# Designing a minibinder for a CoA-binding domain-containing protein

The target is a CoA-binding domain-containing protein from Actinomycetes.

Target sequence: MDRYAAGVVHGMGDLAEEVLAAANTIAVVGLSRDPAKAAHGVPAALQAYGFRIIPVHPVADELLGEKVYRSLSDIPEPVDVVDVFRPAPEAAGIAEQAVAIGAKALWLQQGIVSPEARAIAEGAGLDYVEDRCMAVVRAVAGISKN

Starting binder: DEEDEDFIKNSTANEKMDYVEKNFDLLKKYPEYGVQQKDRYEKLKKERKKGFTEESKRILKGFLRNFLLLMRKIRKK

Predicted starting complex, target first:
């Protein structure tokens, strides 16, 4: 709408697309060991297109060829997006962790909505996406980091 | 696009599932799209057997929207 007002061009439209276009490093909470699960296939698809995937999982040691961390707070590098494949009741706690580590965005995957997680993330200044499949957003927008 | 949103708005949950089931084979031809959608589709089939709730209807609506977007991208190839 106001893209010419100050000589600055701003993206207009889908926040999910903007978040993903700007991101390189994605921490995936609940990345599945089971290749048949969306929680495995979605992160794998992003990794194939050049995103840095950091798995968070309670017991696995390695997923998608990457070191697995027990919690978001254990990750030793900046995280652009926290991508959530956990049930909605867990989302608020994960939102708090995403804020604490200084993530730029919180993304709840397709089928997951949380007013509590939204309030926490947006209240701390994070971009917030819910109920969207990251792999579909990437594919439709044609985003690649390769 | 407008036709897709009209279908999403006006169709029942069973009609949405029937449409997906009828057309899912096209996604199978494109594994880079289909793998993630199969898991979600199978979960929705289980919800259908139990009887859709308002929450699972919302999830189905979102699934169908993504499904139609992917179908449109495939058909442009």
């Amino acid at each position: 709408m106001d893209r010419y007002a100050a000589g600055v061009v701003h993206g207009m439209g889908d926040l999910a697309e903007e978040v993903l276009a700007a991101a390189n490093t994605i921490a995936v909470v609940g990345l599945s060991r089971d290749p048949a699960k969306a929680a495995h296939g979605v992160p794998a698809a992003l990794q194939a297109y050049g995103f840095r995937i950091i798995p968070v999982h309670p017991v696995a040691d390695e997923l998608l060829g990457e070191k697995v961390y027990r919690s978001l707070s254990d990750i030793p590098e900046p995280v652009d997006v926290v991508d959530v494949f956990r049930p909605a009741p867990e989302a608020a706690g994960i939102a708090e962790q995403a804020v604490a580590i200084g993530a730029k965005a919180l993304w709840l995957q397709q089928g997951i909505v949380s007013p509590e997680a939204r309030a926490i993330a947006e209240g701390a200044g994070l971009d917030y996406v819910e109920d969207r499949c990251m792999a579909v957003v990437r594919a439709v927008a044609g985003i690649s980091k390769n | 696009d407008e036709e897709d949103e009209d279908f999403i708005k006006n169709s029942t949950a069973n009609e949405k599932m029937d449409y997906v089931e009828k057309n899912f084979d096209l996604l199978k031809k494109y594994p880079e799209y289909g793998v993630q959608q199969k898991d979600r589709y199978e979960k929705l089939k289980k919800e259908r057997k139990k009887g859709f709730t308002e929450e699972s209807k919302r999830i189905l609506k979102g699934f169908l929207r993504n499904f139609l977007l992917l179908m449109r991208k495939i058909r442009k190839k």

Every structure and binding outcome here is computed, not measured.

## Round 1

Binder R40 touches target A38, Q110 and C133 and hydrogen-bonds to Q109 and Q110, while binder G34 has no steady contact. Do G34→A and R40→M push predicted affinity up or down?

Far down, so the starting design remains the incumbent, the best so far. The variant has no reliable placement. Methionine cannot reproduce arginine's hydrogen bonds, which may matter in this particular design.

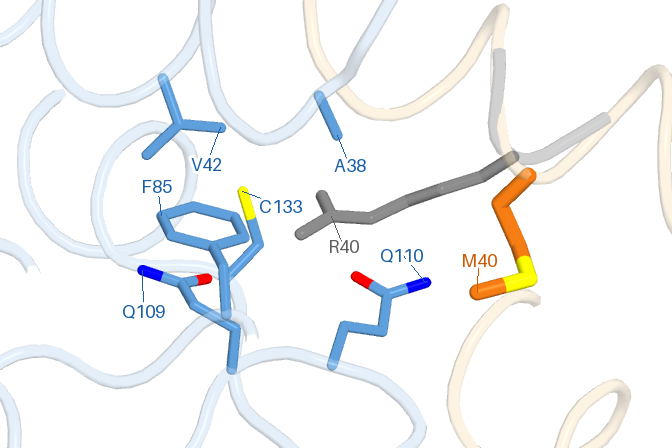
R40→M near target A38, Q109, Q110 and C133, with the old side chain gray, the new one orange and target residues blue. Each close-up shows one of several predicted models, with close polar atoms joined by dashes; the text follows the consensus of the predictions, so the two can differ.

## Round 2

Binder Y33 rests on target A139, and binder F63 grazes target Q110. Binder D39 touches target K37 and A38, hydrogen-bonding to the latter's backbone. With Y33→W, D39→E and F63→L, is predicted affinity lost or gained?

Much is lost, and the incumbent stays. Without a dependable pose, contacts cannot explain why.

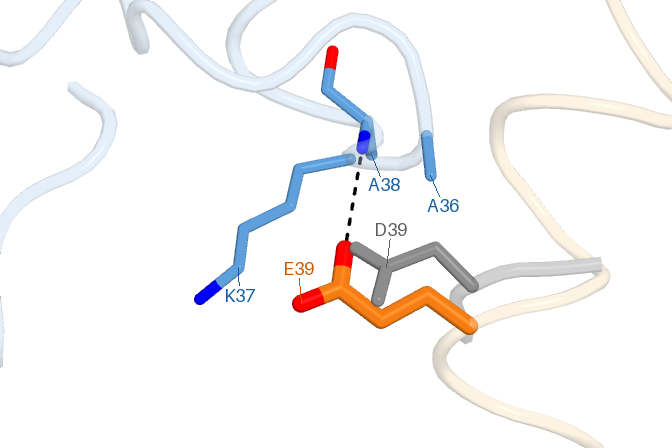
D39→E beside target A36, K37 and A38.

## Round 3

Binder Q36 lies against target V42, and binder D39 against target K37 and A38. After Q36→V and D39→F, does modelled binding go down?

Yes, steeply, and both substitutions are dropped. No convincing complex emerges. Phenylalanine's side chain cannot replace aspartate as a hydrogen-bond partner, and valine suits helices poorly, so either could contribute.

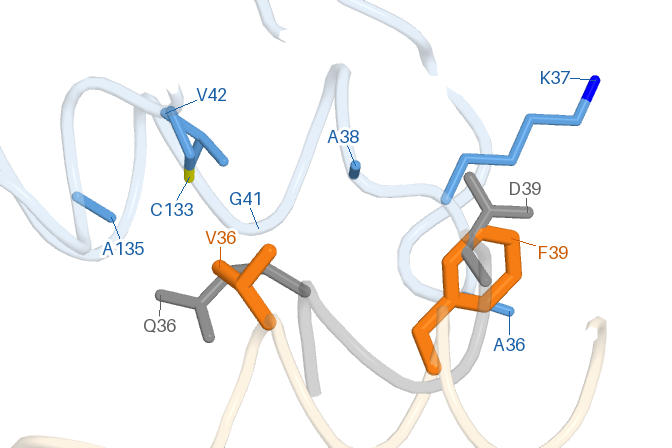
Q36→V and D39→F near target K37, A38 and V42.

## Round 4

Binder R40 hydrogen-bonds to target Q109 and Q110, and binder K73 to the backbone of target A139. T53, in a binder loop, has no steady contact. How do R40→E, T53→S and K73→F alter predicted recognition?

It worsens greatly, and the incumbent holds. The pose is uncertain, but charge reversal at position 40 is a plausible cause.

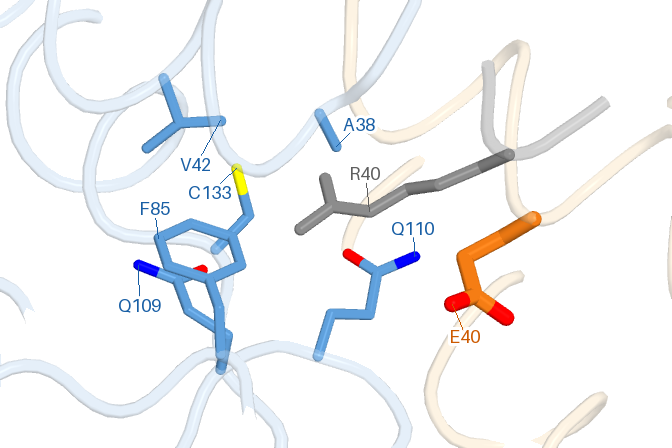
R40→E near target Q109, Q110 and C133.

## Round 5

Binder L70 touches target V136, while binder R40 and K73 supply the hydrogen bonds just described. With R40→L, L70→M and K73→P, is the design expected to bind less or more avidly?

Far less avidly, so nothing carries forward. No trustworthy pose appears. Besides the loss of hydrogen-bonding side chains, proline probably disturbs the binder's fourth helix.

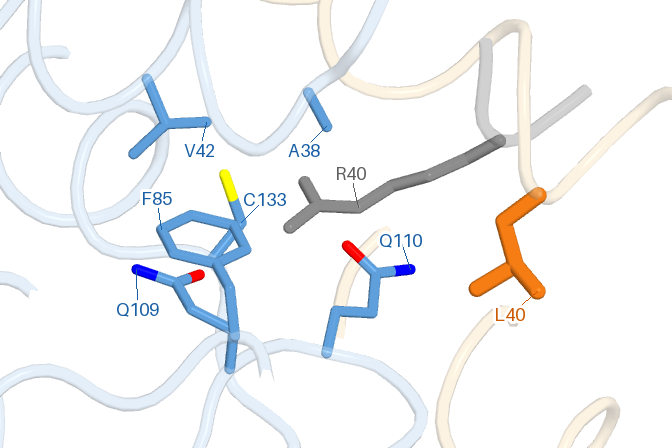
R40→L near target A38, Q109 and Q110.

## Round 6

Binder Q37 brushes target Q110, C133 and V136, overlapping the patch held by binder R40. Do Q37→T and R40→E move computed affinity up or down?

Sharply down, and the incumbent stays. The variant cannot be placed reliably. R40→E, shared with round 4, is again a suspect, though neither round isolates it.

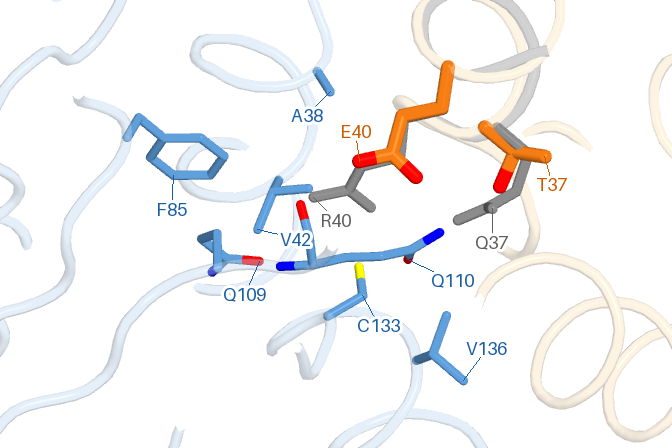
R40→E and Q37→T laid onto the incumbent's pose near target Q110, C133 and V136.

## Round 7

Binder V35 grazes target P35, while binder Q36 and I59 touch target V42 and G111, respectively. With V35→Y, Q36→R and I59→T, does the binder lose or gain predicted affinity?

It loses heavily, and the variant is discarded. Its placement is unclear, though a charged arginine may be ill suited to the nonpolar surface around target V42.

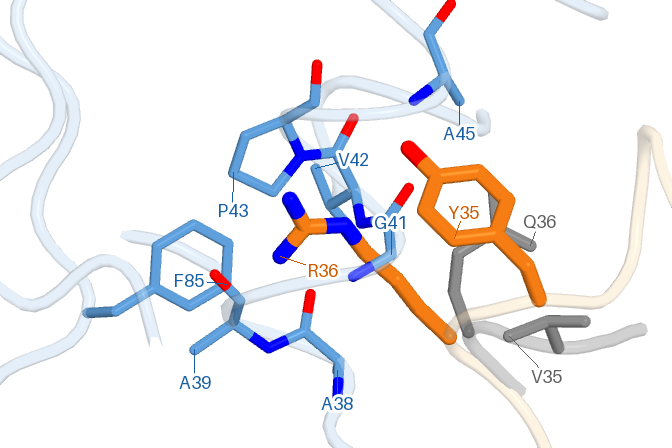
Q36→R and V35→Y laid onto the incumbent's pose near target G41, V42 and A45.

## Round 8

Binder Q36 meets target V42, and one helical turn later binder R40 reaches target Q109 and Q110. After Q36→F and R40→K, does predicted binding fall?

Yes, a long way, leaving the incumbent in place. No credible pose results. Lysine keeps the charge but lacks arginine's branched hydrogen-bonding group, a possible cost that this round cannot separate from phenylalanine's effect.

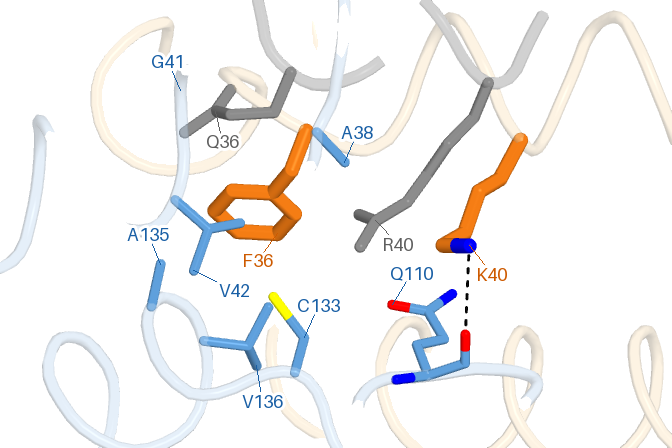
Q36→F and R40→K near target V42, Q110 and C133.

## Round 9

Binder R40 and N66 both hydrogen-bond to target Q110, which binder G62 skims. N66 also touches target V136. How do R40→S, G62→T and N66→L change modelled recognition?

It becomes much worse, and all are dropped. The pose is unresolved, but removing polar partners of target Q110 while adding bulk beside it could be responsible.

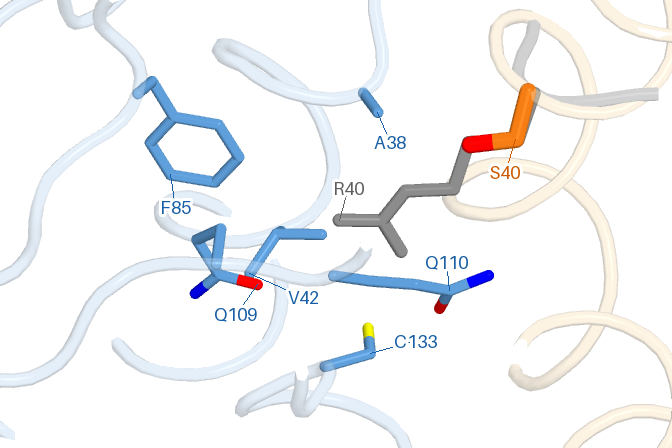
R40→S laid onto the incumbent's pose near target Q109 and Q110.

## Round 10

Binder Q36 touches target V42, and binder K73 hydrogen-bonds to the backbone of target A139. With Q36→F and K73→L, is binding predicted to be less or more avid?

More avid, and this variant becomes the incumbent. Binder F36 spreads across target A38, V42, C133, A135 and V136. Binder L73 settles against target A139 and V140, and binder L69 also reaches V140, while binder Y33 loses its contact with A139.

Both substitutions put hydrophobic side chains against small, nonpolar target residues, probably burying that surface better. Neither earns the credit alone. Since Q36→F also appeared in round 8, its effect seems to depend on, or be outweighed by, the accompanying change.

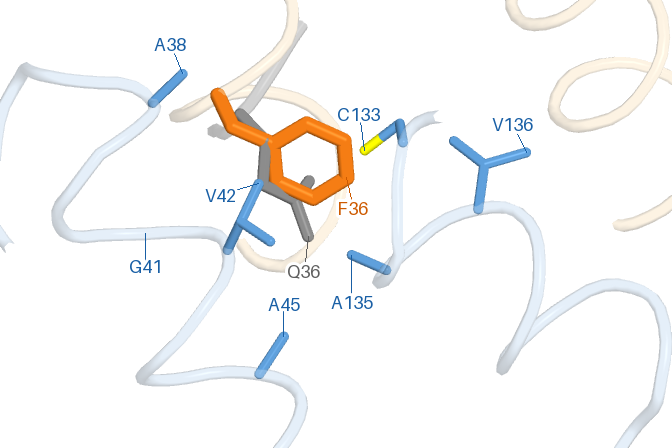
Q36→F among target A38, V42, C133, A135 and V136.

## Round 11

Binder I59 lies on target G111, and binder N66 engages target Q110 and V136. Do I59→F and N66→D push predicted affinity up or down?

Neither direction, it seems, so the incumbent stays. Binder F59 touches target Q110 and G111, with a backbone hydrogen bond to Q110. Binder D66 still touches target V136, forms a salt bridge with target R132 and hydrogen-bonds to the backbone of target C133.

However, binder R58 loses its salt bridge with target D131, and binder F36 and D39 no longer press against target A38. Gains and losses may cancel.

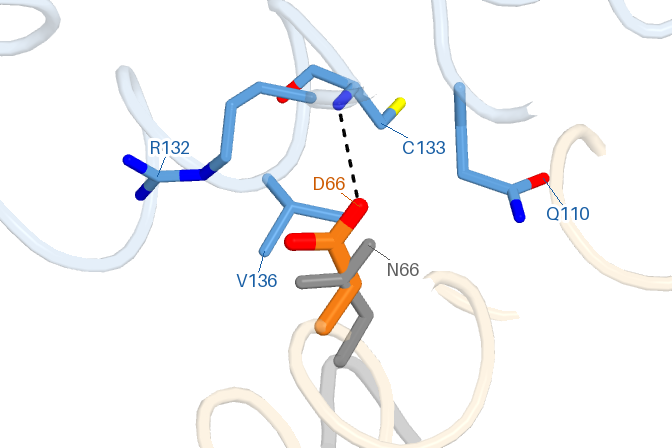
N66→D near target Q110, R132, C133 and V136.

## Round 12

Binder G34 has no steady contact, binder Q37 grazes target Q110, and binder R40 still engages target A38, Q109, Q110 and C133. With G34→A, Q37→L and R40→M, is computed affinity lost or gained?

It is gained, and all three enter the incumbent. Binder A34 still lacks a steady contact, L37 only brushes target Q110, and binder M40 leans on Q110 without arginine's hydrogen bonds.

The pose shifts. Binder V35, F36 and L69 gain contacts with target G41, A45 and V136, respectively, while binder F36 and D39 stop packing against target A38.

Two of these substitutions fared badly in round 1. Perhaps the hydrophobic contacts from round 10 now make arginine dispensable, or perhaps L37 makes the difference. Alanine may also steady the binder's third helix.

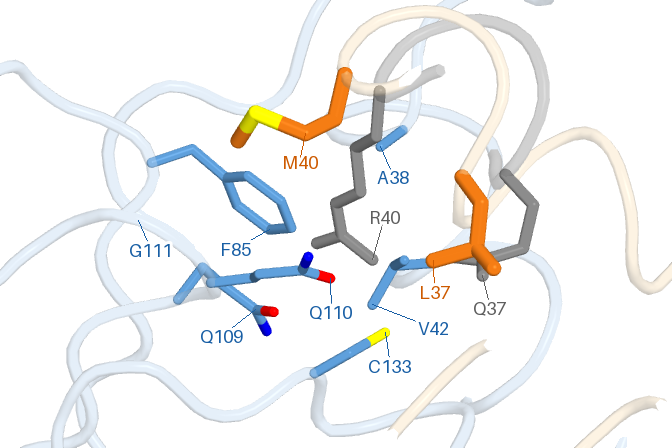
R40→M and Q37→L near target Q109, Q110 and C133.

## Round 13

Binder F36 covers target G41, V42, A45, C133 and A135, and binder D39 hydrogen-bonds to the backbone of target A38. After F36→Q and D39→E, does modelled binding go down?

Yes, greatly, and the incumbent holds. Binder Q36 reaches only target V42 and A135. Binder E39 keeps the hydrogen bond and adds a salt bridge with target K37, and binder N66 gains a hydrogen bond to target R132. Meanwhile, binder V35 leaves target G41, and binder N66 and L69 leave target V136. The new polar contacts apparently cannot replace the lost packing.

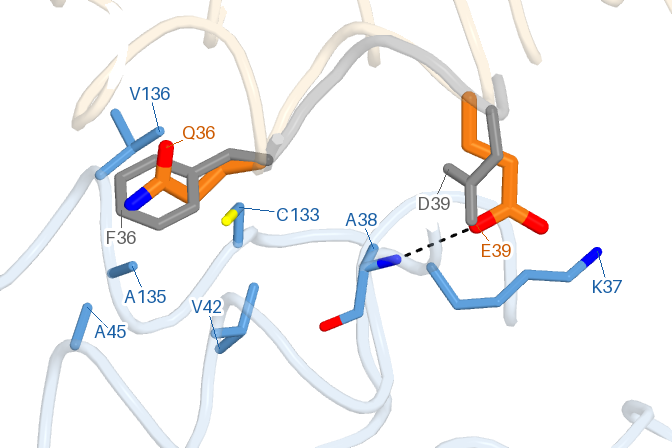
F36→Q and D39→E near target K37, A38, V42 and A135.

## Round 14

Binder R58 rests on target V113 and forms a salt bridge with target D131, while binder F36 and D39 meet the target's V42 patch and A38 backbone. How do F36→L, D39→E and R58→Q alter predicted recognition?

It worsens sharply, and none is kept. Binder L36 touches just target V42 and A135, binder E39 retains the hydrogen bond, and binder Q58 scarcely reaches target D131. Losing the ring, the charge pair or both probably explains the drop.

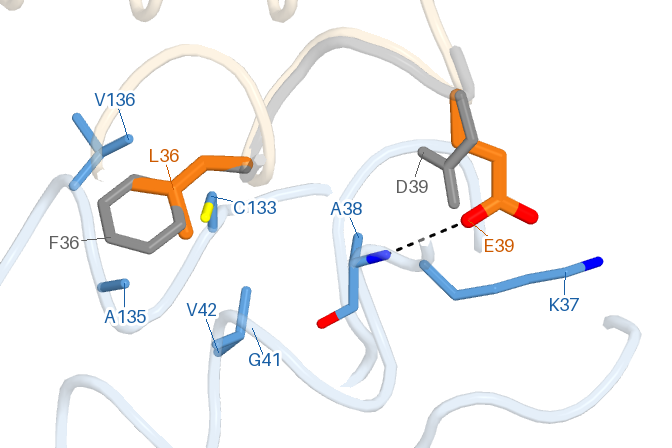
F36→L and D39→E near target A38, V42 and A135.

## Round 15

Binder R58 engages target V113 and D131, and binder L70 touches target V136. With R58→I and L70→M, is binding expected to be less or more avid?

Far less avid, so the incumbent stays. Binder I58 only grazes target D131. Binder M70 keeps the contact with target V136, but binder N66 loses it, and binder F36 gains a backbone hydrogen bond to target Q110. The missing salt bridge is the likeliest cause, since isoleucine is short and uncharged.

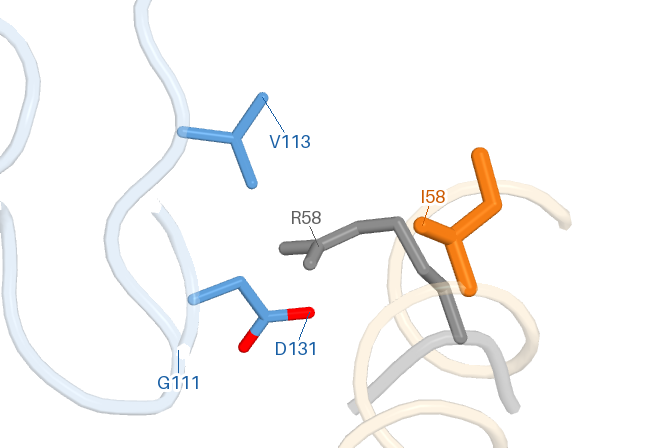
R58→I near target G111, V113 and D131.

## Round 16

Binder F36 spans the patch around target V42, and binder L73 covers target A139 and V140. Do F36→I and L73→F send predicted affinity up or down?

Far down, and both are dropped. Binder F73 keeps leucine's partners, but binder I36 touches only target V42. Binder V35 loses target G41, and binder N66 and L69 lose target V136. Hydrophobicity alone seems insufficient at position 36, where a broad ring reaches farther than branched isoleucine.

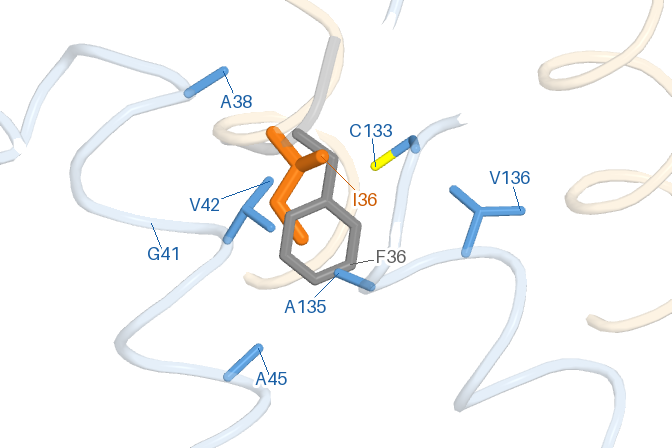
F36→I near target G41, V42, A45, C133 and A135.

## Round 17

Binder R58, I59 and L70 meet target D131, G111 and V136, respectively. With R58→L, I59→M and L70→A, does the design lose or gain computed affinity?

It loses a great deal, and the incumbent remains. No reliable pose is found. Leucine cannot form the salt bridge and alanine offers little packing surface, so both may contribute.

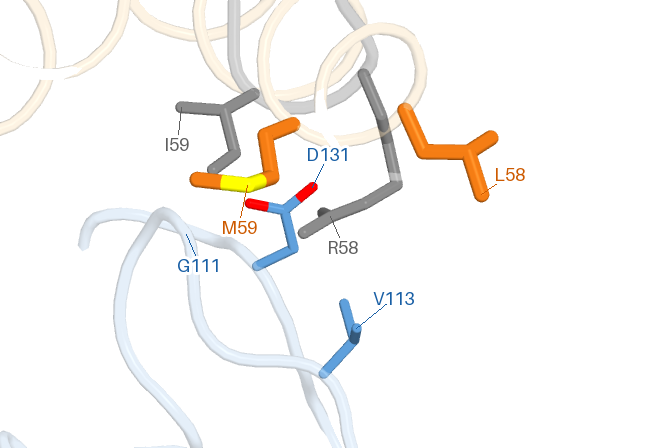
R58→L and I59→M near target G111, V113 and D131.

## Round 18

Binder D39 hydrogen-bonds to target A38, binder R58 pairs with target D131, and binder L73 touches target A139 and V140. After D39→K, R58→F and L73→T, does predicted binding fall?

Yes, steeply, and the incumbent stays. The placement is uncertain. Possible causes include positive charge near target K37, no charged partner for target D131 and less hydrophobic cover for target V140.

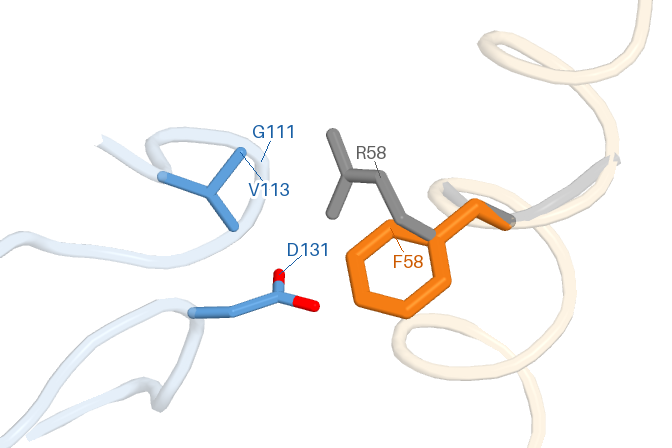
R58→F laid onto the incumbent's pose near target V113 and D131.

## What this target wants from a binder

The best design comes from round 12. It carries G34→A, Q36→F, Q37→L, R40→M and K73→L, has a confidently modelled interface and is predicted to be far better than the start.

Final binder: DEEDEDFIKNSTANEKMDYVEKNFDLLKKYPEYAVFLKDMYEKLKKERKKGFTEESKRILKGFLRNFLLLMRLIRKK

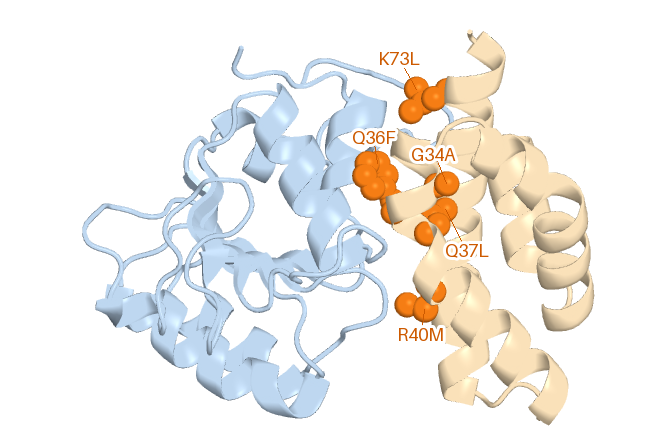
The final complex, with the target pale blue, the binder pale orange and side chains that differ from the start as orange spheres.

The predictions favor a largely hydrophobic interface with a few polar anchors, although no substitution was tested alone. On the binder's third helix, they favor phenylalanine at 36 over target G41, V42, A45, C133 and A135. Beside it, binder V35 touches target A36 and G41, binder D39 hydrogen-bonds to the backbone of target A38, and binder M40 rests on target Q110.

On the fourth helix, they favor arginine at 58 opposite target D131, and leucines at 69, 70 and 73 across target V136, A139 and V140. Nonpolar binder I59 and F63 cover target G111 and Q110, and binder N66 hydrogen-bonds to the latter.

The predictions argue against smaller side chains at binder position 36, uncharged ones at 58 and, more tentatively, proline within a contacting helix. Replacing binder R40 is favored only as methionine, in the design that also carries A34, F36, L37 and L73.